# Editing a minibinder against a DUF4387 domain-containing protein

The target is a DUF4387 domain-containing protein.

Target sequence: MKAKKLGELAKTIRSKNAGVNKITFDIIFRDRATYEAVKLSRAITRASMAALYGIGQERISDFVEYDPGLAIKFTIFRRAPSGSAGDGDIFGAQQYAPLLDVPVMLRTTHP

Starting minibinder: MTEEEAREAFRAFARETYIEMLRRHPEVVANWARRTGGSGSEEDFFDGNFDIIWEALKDYWLELLEQ

Computed backbone of the complex, before any changes:
Amino acid sequence: MKAKKLGELAKTIRSKNAGVNKITFDIIFRDRATYEAVKLSRAITRASMAALYGIGQERISDFVEYDPGLAIKFTIFRRAPSGSAGDGDIFGAQQYAPLLDVPVMLRTTHP
Amino acid sequence: MTEEEAREAFRAFARETYIEMLRRHPEVVANWARRTGGSGSEEDFFDGNFDIIWEALKDYWLELLEQ
């Protein structure tokens, strides 16, 4: 059993600010086999993304496994603006950066 | 193997994997610690989030152990 980094498996990982309190994330795969393997691994779920970003699951609004596009998409409400000065970006310029290193547990290819 | 034994095997495996990832992204731990009032260590992050991680992955983990 071997963990690979999500950034090595995905074709595209990106994020986009949606107003002051939301960030949308897209994780797009280049082929169906990889997309299905990553879904099966459960590395990317509402729960695991909440844990990664240190938020409650209720802060994740739109979690969608979009099969026709080989994509997993979700939206996060940031921490409340009243609670943090300068809370426009969890990690400075790159909100999607932790996704690159999310471990994905894959089956070995042994017979 | 019992589910409890499988959970502890997962904890041991996932802890090392998550700590390695968290060391590369120290802002993840820092932001979590600020939000929760914790110590800000990678270990505290993992321990505080383990139940969530396990519930997300347990069915897959149990399937892998059956191989």

All structures and outcomes here are computed predictions, and none has been tested experimentally.

## Along the binder's first helix

The first step introduced F10H and F13H together, and the pair was predicted to impair binding. Neither the starting design nor the variant settled into a reliable pose, so no contacts could explain the difference. The starting design remained the parent sequence.

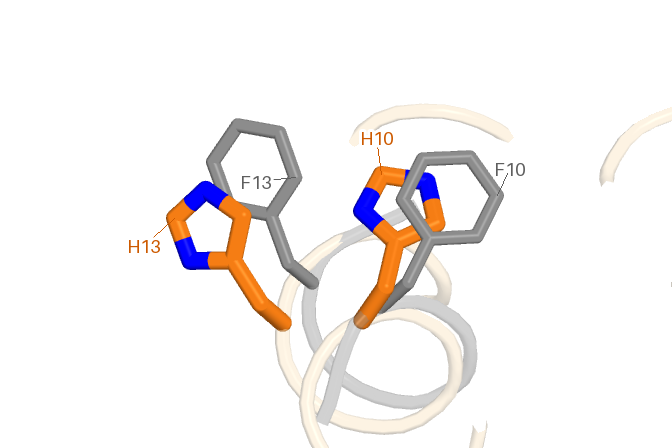
F10H and F13H, with the old binder laid onto the new pose and no target residue near enough to draw; close-ups show old side chains in gray, new ones in orange and target residues in blue. Each close-up shows one of several predicted models, with close polar atoms joined by dashes; the text counts only contacts that most of the models share.

T17Q appeared to improve predicted binding greatly. A well-defined complex emerged where there had been none, with the new glutamine lying against the target's A3 and P103. Glutamine is longer than threonine and better suited to a helix, so both reach and helix stability may have helped. This variant became the parent sequence.

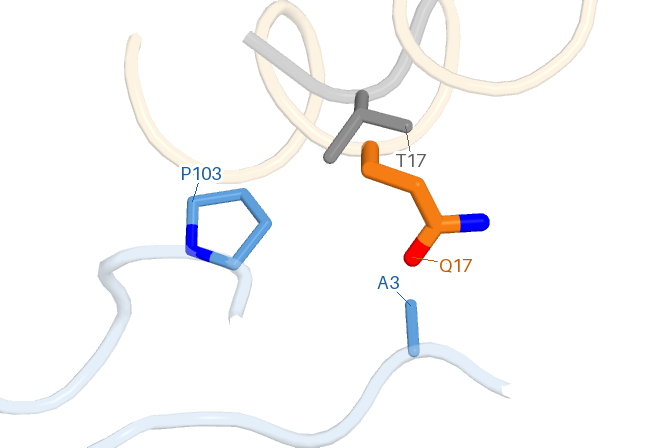
T17Q with target residues A3 and P103.

With Y18F, the modelled complex seemed more loosely bound. The ring kept its contact with the target's P103 and added M105, but elsewhere the binder's F10 left M105, its I52 left A47, and its A56 lost a backbone hydrogen bond to R42. Removing the hydroxyl may have shifted the overall fit, and tyrosine stayed.

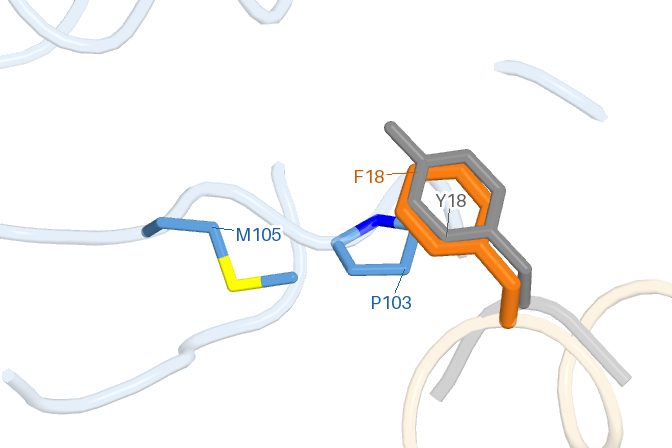
Y18F with target residues P103 and M105.

## Helices 2 and 3 and the target's R42 loop

Judged against the parent sequence, the variant carrying W32H and A56E had a predicted hold that was neither firmer nor looser. W32 had only grazed the target's A51 and G54, and histidine made no lasting contact. E56 kept alanine's backbone hydrogen bond to the target's R42, added a salt bridge to it, and rested against T45 and A47. The edits may have offset each other or mattered little individually; neither was kept.

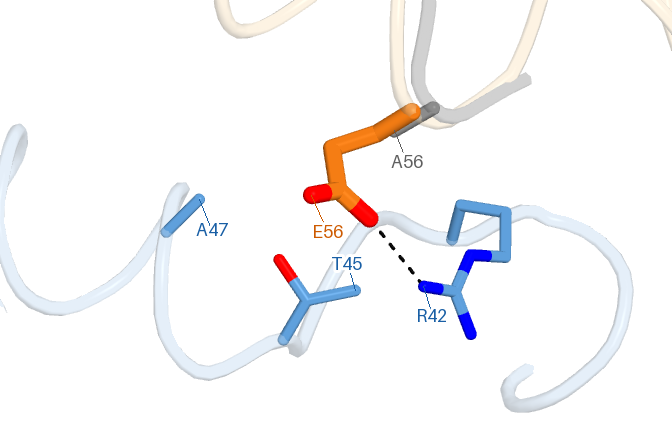
A56E with target residues R42, T45 and A47.

The computed grip of the N49V variant neither tightened nor loosened. Asparagine had sat against the target's A51, which valine only brushed. New packing, including the binder's F45 on the target's L52, may have balanced lost hydrogen bonds from the binder's A56 and Y60. The parent sequence was unchanged.

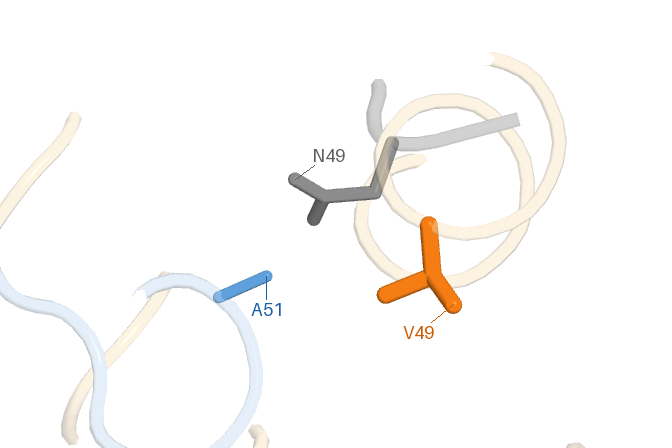
N49V with target residue A51.

In the next step, the L57E variant looked like a far worse binder than the parent sequence in the prediction. Leucine had leaned on the target's R42, and with glutamate the complex had no dependable pose. A nearby arginine might seem to invite an acid, but the position may be too enclosed to accommodate a charge. The edit was dropped.

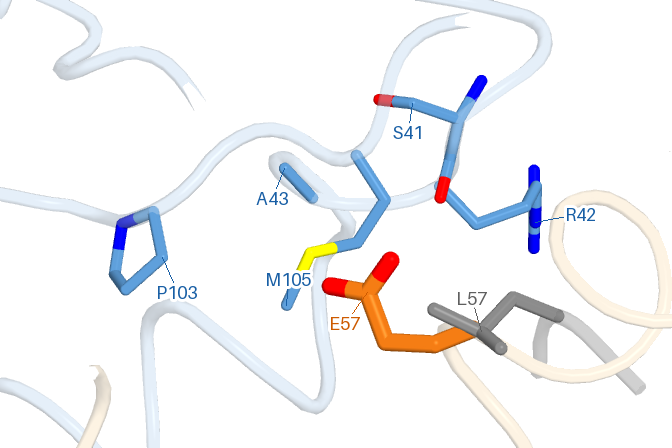
L57E, laid onto the earlier design's pose, with target residues S41, R42, A43, P103 and M105.

## Around the target's P98, D101 and M105

When introduced into this binder, V28F was predicted to impair binding severely. Valine had nestled against the target's L52 and P98, whereas the variant could not be placed with confidence. The site probably lacks room for a rigid aromatic ring, and valine was retained.

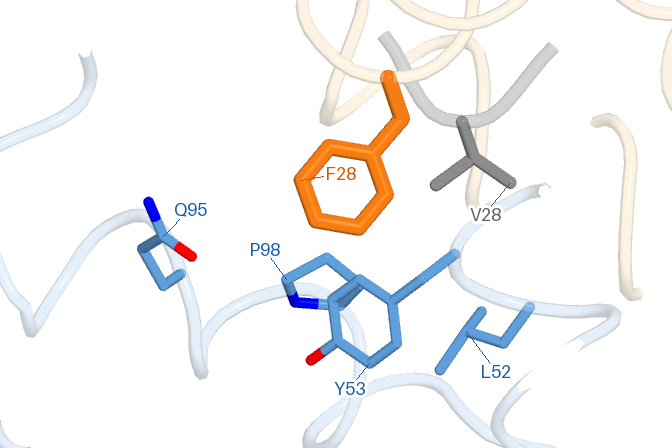
V28F with target residues L52, Y53, Q95 and P98.

Y60L appeared to weaken modelled binding sharply and was also discarded. Tyrosine had covered the target's L40 and S41 and formed a hydrogen bond to the backbone of M105. Leucine left no convincing pose, suggesting that hydrophobicity cannot substitute for the reach and flat face of a ring here.

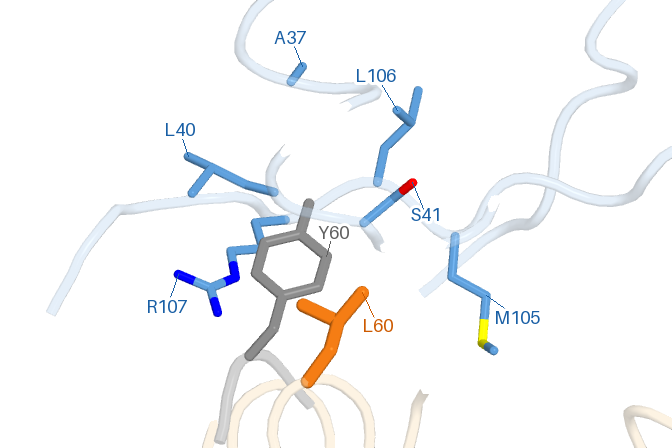
Y60L with target residues including L40, S41 and M105.

With R24W, the predicted complex seemed much more loosely bound. Arginine had packed against the target's D101 and formed a salt bridge with it, despite sitting near the like-charged K5. Tryptophan gave no trustworthy pose, perhaps because its large, mostly nonpolar ring suits this charged patch poorly. Arginine stayed in the parent sequence.

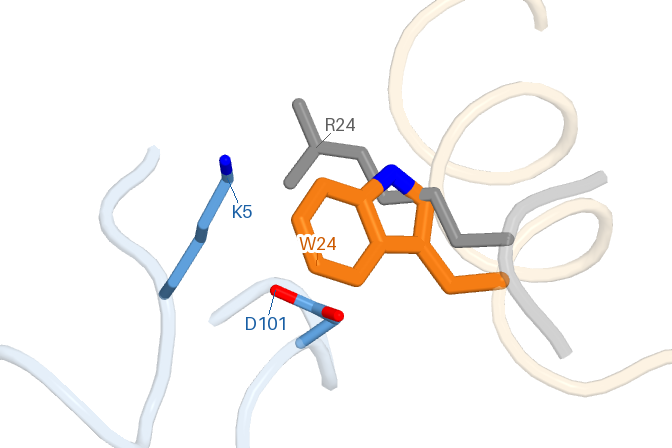
R24W, laid onto the earlier design's pose, with target residues K5 and D101.

## The third helix and the binder's C-terminus

Compared with the parent sequence, the L57Q variant had a far firmer predicted hold. Glutamine lay against the target's R42 as leucine had, and the binder's W61 gained a contact with M105. Meanwhile, the binder's F13 left the target's M1, and the hydrogen bonds from its A56 and Y60 disappeared. These contacts do not account for so large a gain, though the contrast with glutamate suggests a preference for a polar but uncharged side chain. L57Q joined T17Q in the parent sequence.

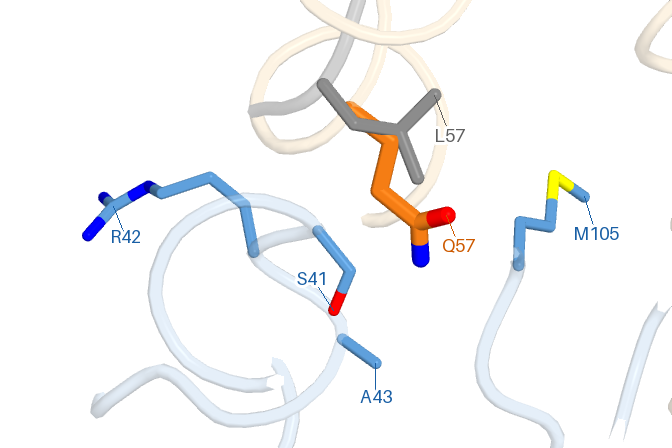
L57Q with target residues S41, R42, A43 and M105.

The modelled grip of the Y60F variant stayed about the same. Phenylalanine preserved tyrosine's packing on the target's L40, S41 and M105 and extended it to L106 and R107. The ring therefore seems to matter more than the hydroxyl. With no clear gain, the edit was not adopted.

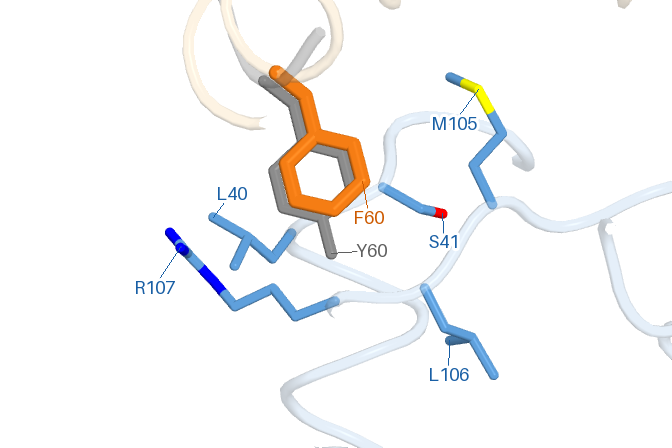
Y60F with target residues L40, S41, M105, L106 and R107.

The Q67M variant was predicted to be neither a better nor a worse binder than the parent sequence. The terminal glutamine had only skimmed the target's R107, and methionine found no steady partner. This end of the binder probably contributes little, and it was left as it was.

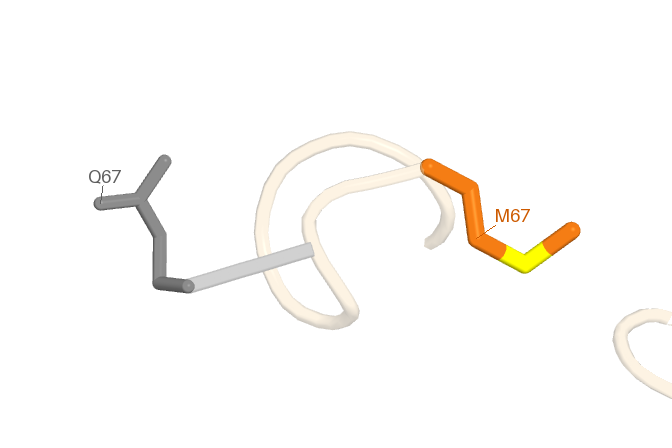
Q67M, with the old binder laid onto the new pose and no target residue near enough to draw.

Introducing Y60E greatly impaired computed binding. Glutamate still touched the target's L40 and S41 but lost M105, and the binder's F13 slipped off the target's K2. Together with the leucine and phenylalanine results, this points to a need for an aromatic ring at position 60. Tyrosine remained.

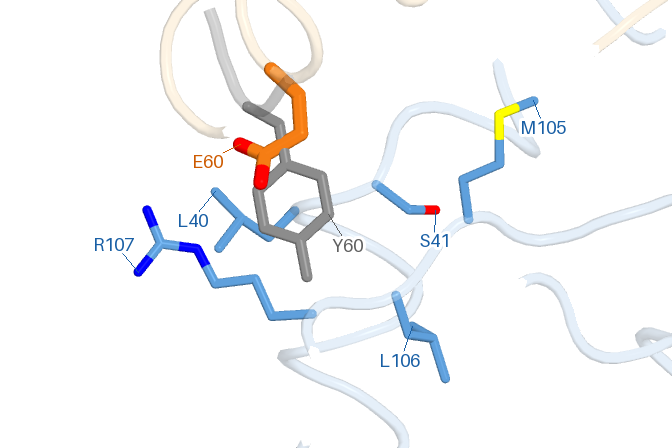
Y60E with target residues L40, S41, M105, L106 and R107.

## The surface around the target's A51 and L52

M21W appeared to damage predicted binding badly and was set aside. Methionine had fitted among the target's L52, D101 and V102, while tryptophan left the pose unresolved. A flexible chain can follow an uneven surface, and the broad indole ring was probably too bulky to do so.

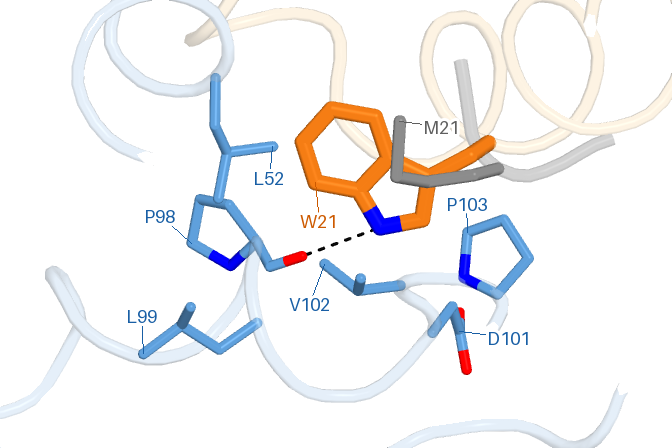
M21W with target residues including L52, D101 and V102.

With R24H and F45W together, the modelled complex seemed more tightly bound. H24 only grazed the target's D101, giving up arginine's salt bridge. W45 kept phenylalanine's packing on the target's A51 and added a hydrogen bond to its backbone, something an indole NH can offer and a phenyl ring cannot.

Elsewhere, the binder's F13 returned to the target's M1, and its Y60 regained the hydrogen bond to M105. Its E20 lost a salt bridge to the target's K5, and its R35 lost a hydrogen bond to G54. Neither edit was tried alone, so the credit belongs to the pair, and both entered the parent sequence.

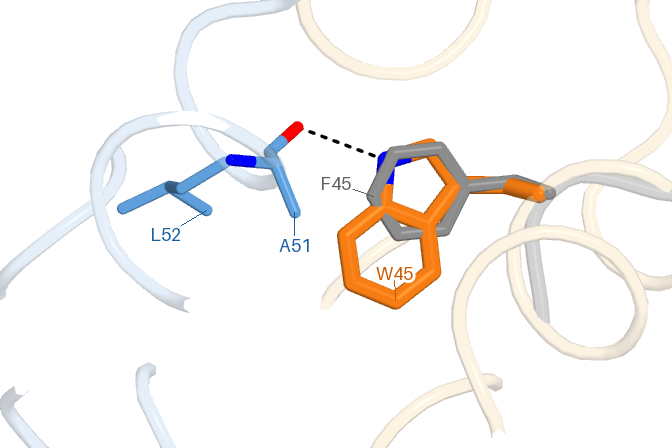
F45W with target residues A51 and L52.

Against this parent sequence, the V28I variant's predicted hold was essentially unchanged. Isoleucine met the target's L52 and P98 just as valine did. The site seems to accept one extra carbon, though not a phenylalanine ring. The edit was not carried forward.

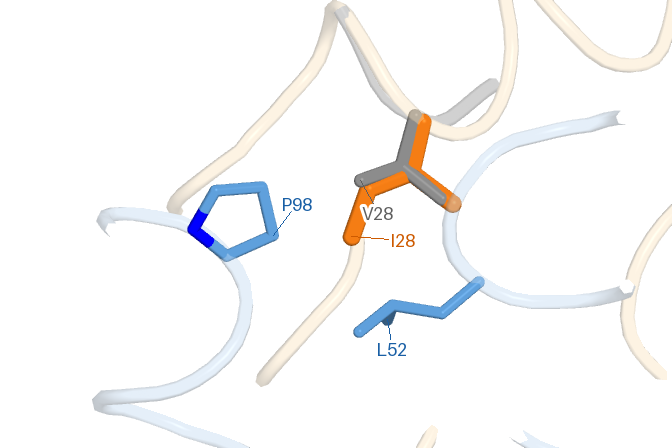
V28I with target residues L52 and P98.

The computed grip of the M21F variant loosened. Phenylalanine kept methionine's contacts with the target's L52, D101, V102 and P103 and also reached P98, but the binder's F13 lost the target's A3 and its H25 lost A97. As with tryptophan, a stiff ring may have disturbed the surrounding fit, so methionine stayed.

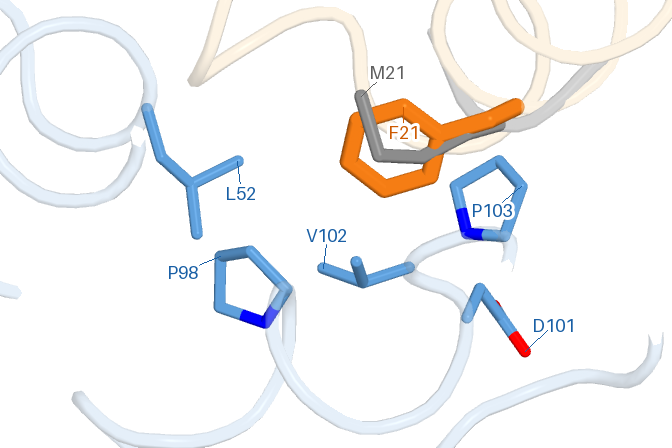
M21F with target residues L52, P98, D101, V102 and P103.

## What the target asks of a binder

The best design carried T17Q, R24H, F45W and L57Q. It had a confidently modelled interface and was predicted to bind far better than the starting design.

Final sequence: MTEEEAREAFRAFAREQYIEMLRHHPEVVANWARRTGGSGSEEDWFDGNFDIIWEAQKDYWLELLEQ

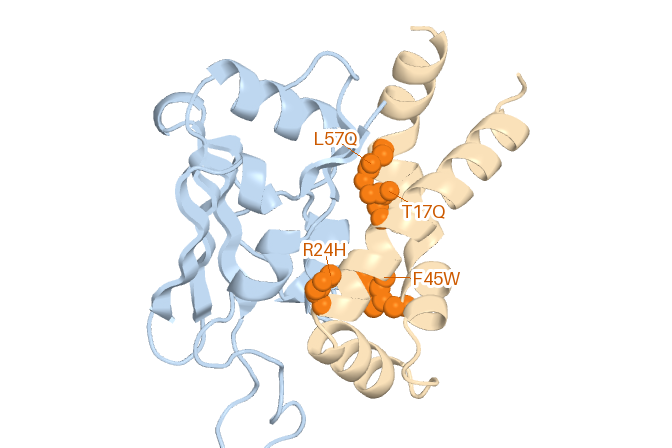
The final complex, with the target in pale blue, the binder in pale orange and side chains that differ from the start as orange spheres.

The predictions favor a binder that covers the target's M1, A3, P103 and M105, here using F10, F13, Q17, Y18 and W61. Glutamine was preferred to threonine at binder position 17, and tyrosine to phenylalanine at 18. Around the target's L52, they favor a flexible methionine at binder position 21 and valine or isoleucine at 28.

On the binder's third helix, the predictions favor neutral glutamine at 57 beside the target's R42, and an aromatic ring at 60 over L40, S41 and M105. Tryptophan at binder position 45, bonded to the backbone of the target's A51, is supported only in combination with histidine at 24.

They argue against aromatic rings at binder positions 21 and 28, tryptophan at 24, glutamate at 57 or 60, and leucine at 60. Added contacts alone were a poor guide, since several edits touched more of the target without improving predicted binding.